Design review: a nanobody against a hemerythrin-like protein

The target was a hemerythrin-like domain-containing protein from the Parcubacteria group. Its site was a helical surface with a hydrophobic patch bordered by charged residues.

Target sequence: MMFLEWNDIYSVNIKEIDSQHKNLFSLINKVQFSDKDKPNTKEEINKILDEMNDYAIYHFDTEEKYFKQFNYPKEEEHNGRHREYRDLVKKITEELNTKSIEENISEISNFLKKWWLGHIQNEDMQYSDFLNKNGLY

Starting nanobody: EVQLVESGGGLVQAGGSLRLSCVASGIDVDEDILAWYRQPPGNERDWVATIFSSRAVYADSVKGRFTVSRDNAKNTLYLQMNSLEPEDTATYYCWDYDNYIWGQGTLVTVSS

Computed backbone of the complex, before any changes:
């Protein structure tokens, strides 16, 4: 059983964005299923978290590009959520990593799951019809 | 039905203190990821602090001055605000990440 399993209910009906969301799910699952007892687990988790941060920026840039191109009415509010993510996730990972990130695998992966599912279902869904009407599928 | 109700806002002199409360119903405050946000007049809503598990993280602008805590018996989230500055003037909101819901807000005005 996957910790964070893709379901079509999460689709925003835009292939490029759905693909990016699926990749973020994959990265969160890699954190959750890290073996805390392996040598170098801390380094592996931090590498995955760095990869997630880079990919999240890339993904946010994709959405923000379309918001600007098509004048999405909630662009400013949505971009603000992306800025909050960067600051919030940085602070949480620093808090959990200062001592032992491998002992906090469930805490960080659960936070990431809740944040991304919440963001996708409550905020990304809001742009689906708007972007589809502008020809983006 | 999940509901969050903030209280404790008011007028306070710079350097003063206030404690805000967020009374929750329909959830257990110790199980959800909860946060405080604030919206200064004419500005966007800004993240203030998040409490998760037994830990809290804070925005740089409030770290060392603000403290988040919870009282599970009262199902209440608190924001203790010390050393208040005029820049802390805002409507303060409680947020639940699990249920994606805001409270109604409580206004804090910090005068010079």

Numbering is sequential along each chain, with no antibody scheme. Initially, binder I33, W47, T50, F52, V57 and Y97 covered the patch, formed by target L88, I92, L96, F111 and W115. Binder R55, D60 and D98 formed salt bridges with target E107, K91 and K114, respectively. All structures and binding outcomes were computed rather than measured.

1. Y97V with Y100K, placed in the starting design, seemed unfavorable to predicted binding. Binder Y97 had rested against target L88 and W115, whereas valine only grazed W115. Binder K100 replaced a hydrogen bond to target E123 with a salt bridge but lost G118. Reduced aromatic packing was a plausible cause, though neither mutation was isolated.

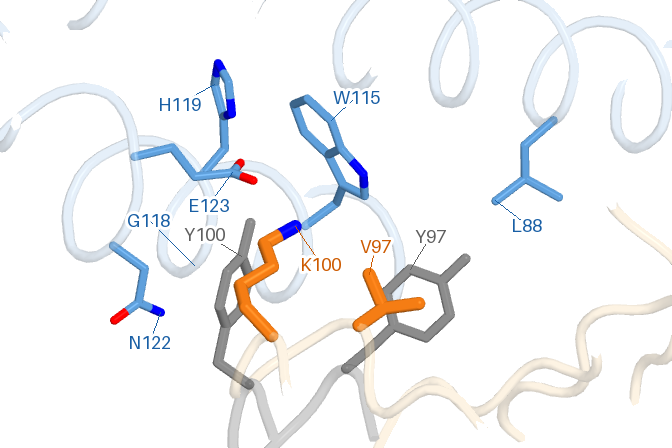
Y97V and Y100K near target L88, W115 and E123, with old side chains gray, new ones orange and target residues blue. Dashes in these pictures mark polar contacts in a single prediction; some don't hold up in repeat predictions, and the text doesn't count them.

2. As for F52T, the nanobody was predicted to bind far more loosely. This CDR2 position gave up target I92 and L96 for a hydrogen bond to E107, apparently a poor exchange for hydrophobic packing.

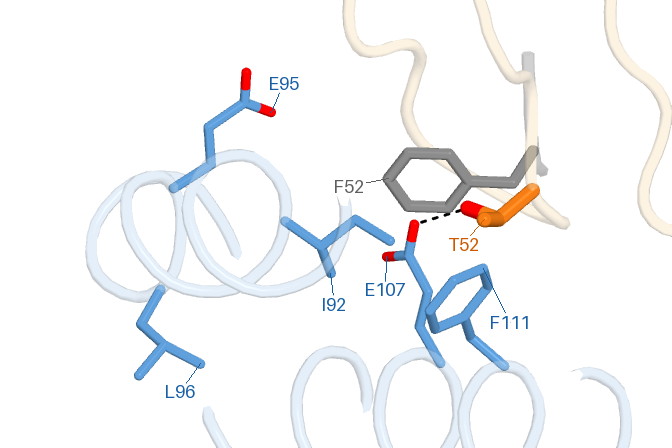
F52T beside target I92, L96 and E107.

3. The computed binding call for D32E was no change. In CDR1, aspartate had made no lasting contact, and the longer glutamate only brushed target K114. The starting design remained the current lead.

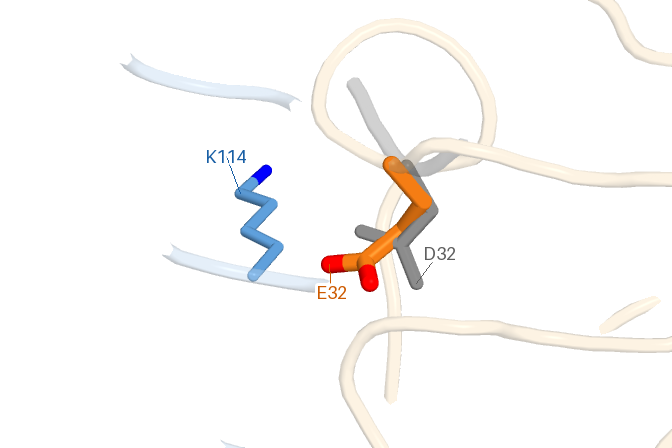
D32E beside target K114.

4. Should V57E and D98Q be made together, recognition was expected to deteriorate sharply. Binder V57 had lain against target K91, I92 and E95, and binder D98 had paired with K114. The variant could not be placed reliably, so a clash of charges between the new glutamate and target E95 remained conjecture.

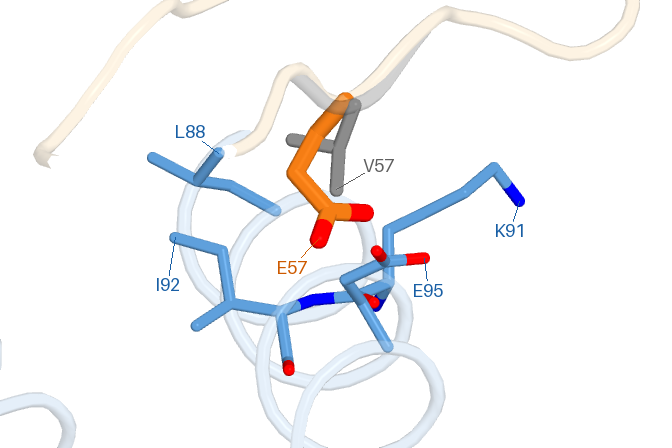
V57E, overlaid on the earlier design's pose, near target L88, K91, I92 and E95.

5. Y100I was flagged as a possible no-op for predicted affinity. Isoleucine at this CDR3 position kept target G118 but lost N122 and E123, suggesting that the tyrosine's hydrogen bond to E123 was dispensable.

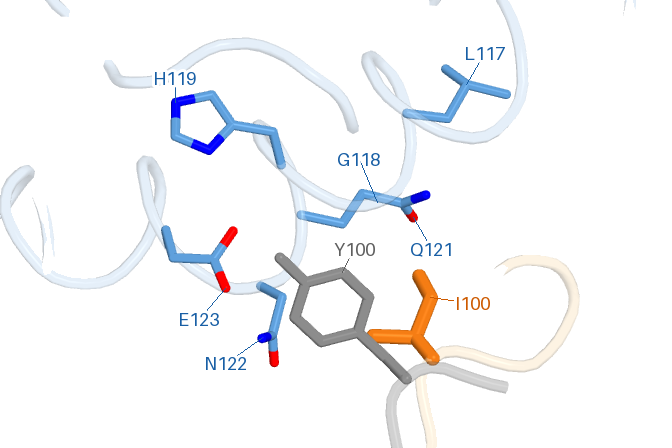
Y100I near target G118, N122 and E123.

6. D98M with Y100F seemed inconsequential for modelled binding. Binder M98 still lay against target K114, and binder F100 against N122 and E123, without the former salt bridge and hydrogen bond. Nonpolar packing apparently sufficed here.

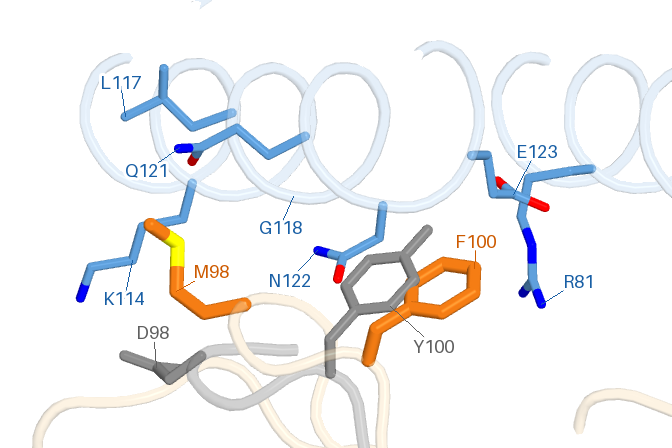
D98M and Y100F near target K114, N122 and E123.

7. With I33M, the nanobody was predicted to bind more tightly, and this became the current lead. In CDR1, isoleucine had contacted target F111 and K114, while methionine kept only F111. The flexible chain may have fitted better, but the contacts did not explain the gain.

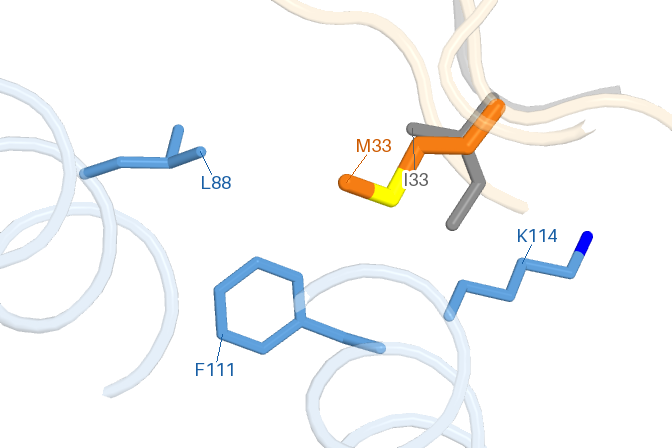
I33M near target L88, F111 and K114.

8. The computed call for F52Y against the current lead was a loss. Tyrosine retained target I92 but not L96, suggesting that even an added hydroxyl was unwelcome on this nonpolar surface.

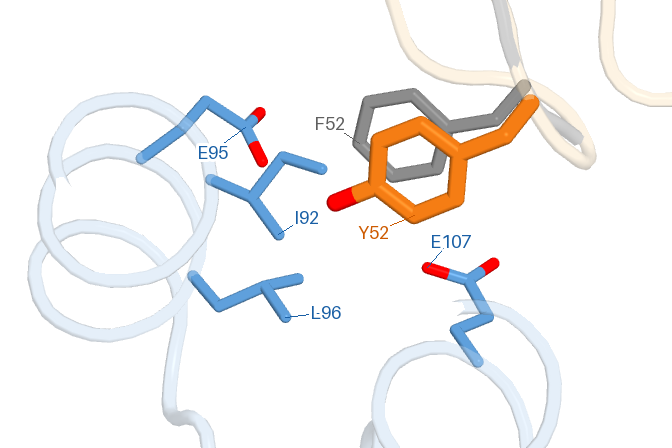
F52Y near target I92, E95 and L96.

9. With S53Y and Y100R made together, recognition was expected to deteriorate. Binder Y53 still touched target E107 but lacked serine's hydrogen bond. Binder R100 kept target G118, lost N122 and E123, and formed no salt bridge. This step alone could not apportion the loss.

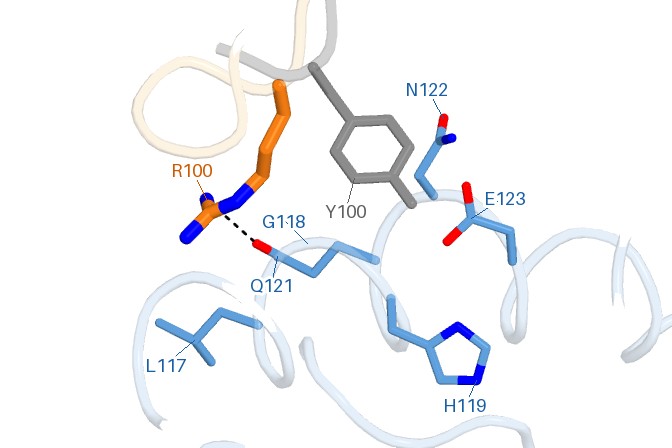
Y100R near target G118, N122 and E123.

10. Y58P drew a flag for a predicted affinity loss. Binder Y58 had only skimmed target K91, yet with proline the pose shifted, and binder W47 lost K91 while R55 lost its hydrogen bond to target N104. Proline probably disturbed the CDR2 backbone.

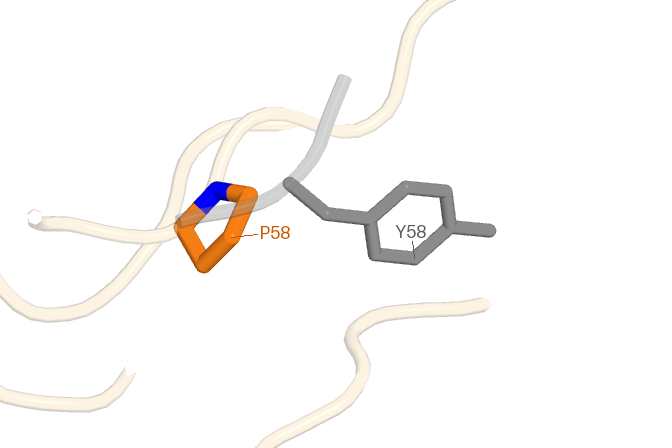
Y58P, with no target residue near enough to be drawn.

11. S53R, placed in the current lead, seemed strongly unfavorable to predicted binding. Serine had hydrogen-bonded to target E107, and the arginine variant found no dependable binding position. Its charge should have complemented E107, so the cause remained unclear.

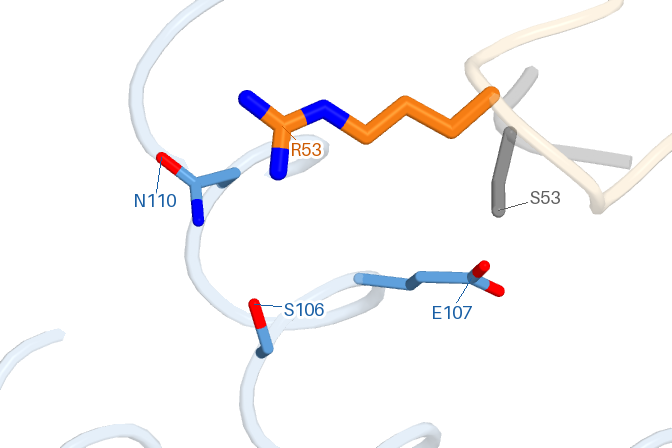
S53R near target S106, E107 and N110.

12. Regarding F52V, modelled binding was far looser. Valine lost target L96 and made only glancing contact with I92, E107 and F111. Hydrophobicity without the ring's reach was apparently insufficient.

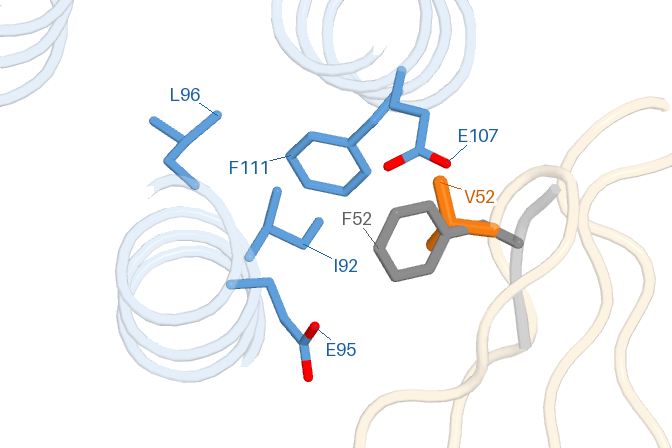
F52V near target I92, L96 and F111.

13. The computed call for D32E with F52V was a large loss. Binder V52 again failed to cover target I92 and L96, and E32 lost aspartate's faint contact with target K114. Given step 12, valine probably accounted for the result.

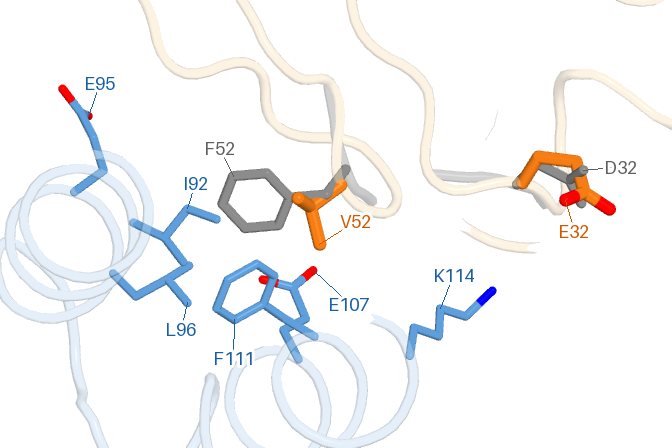
D32E and F52V near target I92, L96 and K114.

14. Should S53Y be made alone, recognition was expected to continue essentially unaltered. Tyrosine traded the hydrogen bond to target E107 for packing against E107 and N110. This implicated Y100R, alone or through the pairing, in the loss at step 9.

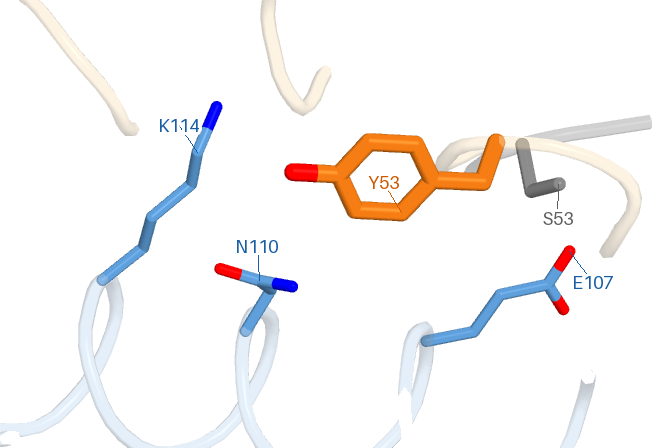
S53Y near target E107, N110 and K114.

15. The flag on S53Y with D98V was no apparent change in predicted affinity. Binder V98 touched target K114 without a salt bridge, while Y53 hydrogen-bonded to that lysine. As in step 6, the charge at binder position 98 looked expendable. Neither mutation was kept.

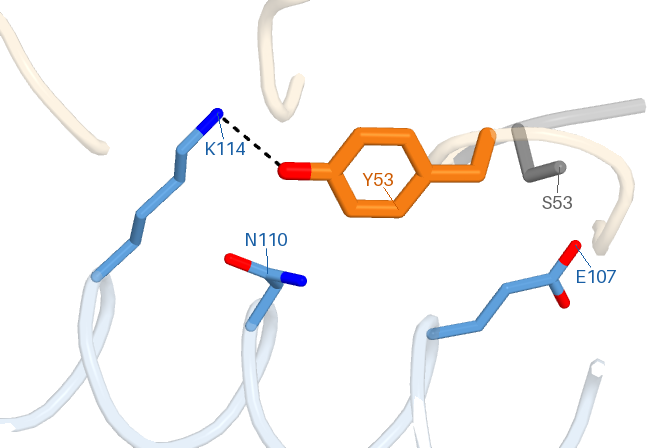
S53Y in the double mutant, near target E107, N110 and K114.

16. D98L appeared favorable to modelled binding and joined I33M in the current lead. Leucine exchanged the salt bridge for light contacts with target K114, L117, G118 and N122. Binder M33 also gained target W115, and binder Y100 gained H119. Broader packing may have outweighed the lost ion pair.

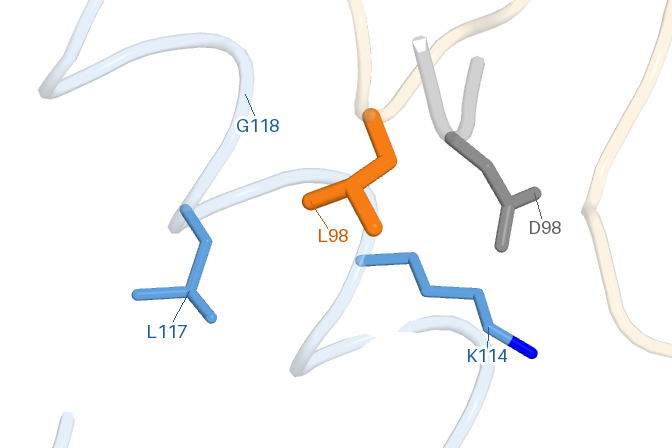
D98L near target K114, L117 and G118.

17. As for D32E with M33L, predicted binding was tighter, and both entered the current lead. Binder E32 formed a salt bridge with target K114, which aspartate had only grazed, and binder L98 settled against the same lysine. Binder L33 kept methionine's contacts with target F111, K114 and W115. The bridge may have helped, but D32E had been neutral in the starting design, and neither mutation could be credited alone.

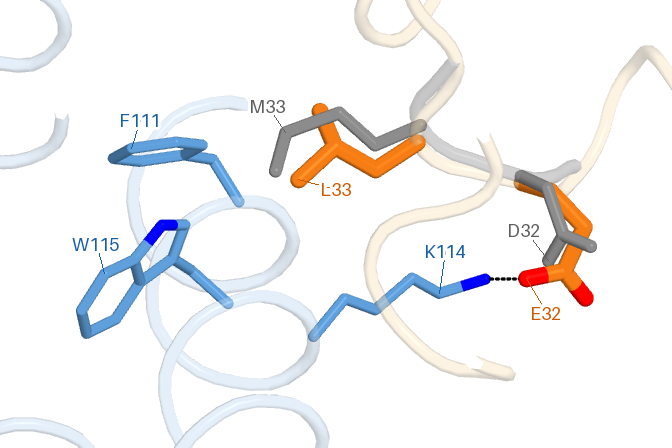
D32E and M33L near target F111, K114 and W115.

18. The computed call for F52S was a loss, and it was not kept. Serine left target I92 and L96 for marginal contact with E107 and N110. Lost hydrophobic cover was again the likely cause, though the contacts did not explain why the penalty was milder than with threonine or valine in earlier leads.

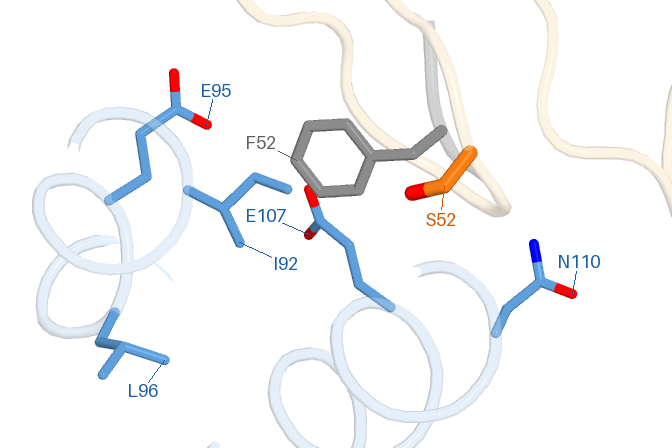
F52S near target I92, L96, E107 and N110.

The best design came from step 17. It carried D32E, I33L and D98L relative to the start and was predicted to bind far better.

Final nanobody: EVQLVESGGGLVQAGGSLRLSCVASGIDVDEELLAWYRQPPGNERDWVATIFSSRAVYADSVKGRFTVSRDNAKNTLYLQMNSLEPEDTATYYCWDYLNYIWGQGTLVTVSS

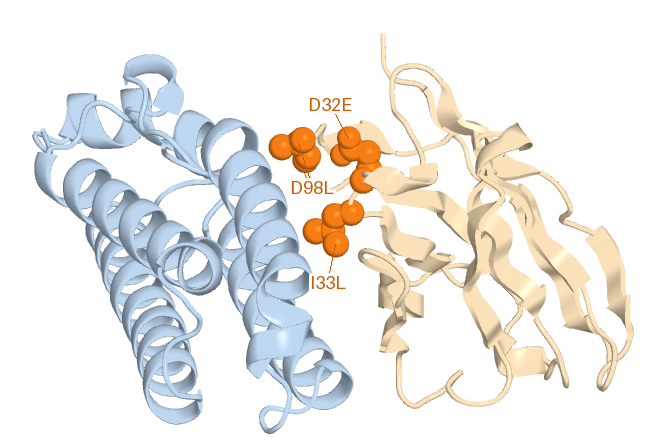
The whole final complex, with the target pale blue, the binder pale orange and side chains differing from the start as orange spheres.

Overall, the predictions favored hydrophobic cover of the helices, with complementary charges around it. Phenylalanine at binder position 52, over target I92 and L96, was the clearest preference, since threonine, valine, serine and tyrosine all fared worse. At binder position 33, against target F111, methionine beat isoleucine, and leucine served in the best design. Leucine was favored at binder position 98, beside target K114 and L117, with binder E32 supplying the final salt bridge to K114.

Binder W47, T50, V57 and Y97 completed the packing, while Y37, R55 and D60 made polar contacts with target E84, E107 and K91, respectively; none was tested alone. Binder position 53 tolerated serine or tyrosine, and position 100 tolerated tyrosine, isoleucine or, alongside D98M, phenylalanine. The predictions disfavored S53R and Y58P, as well as the double mutants that shrank Y97, put a charge at 57 or placed a basic residue at 100.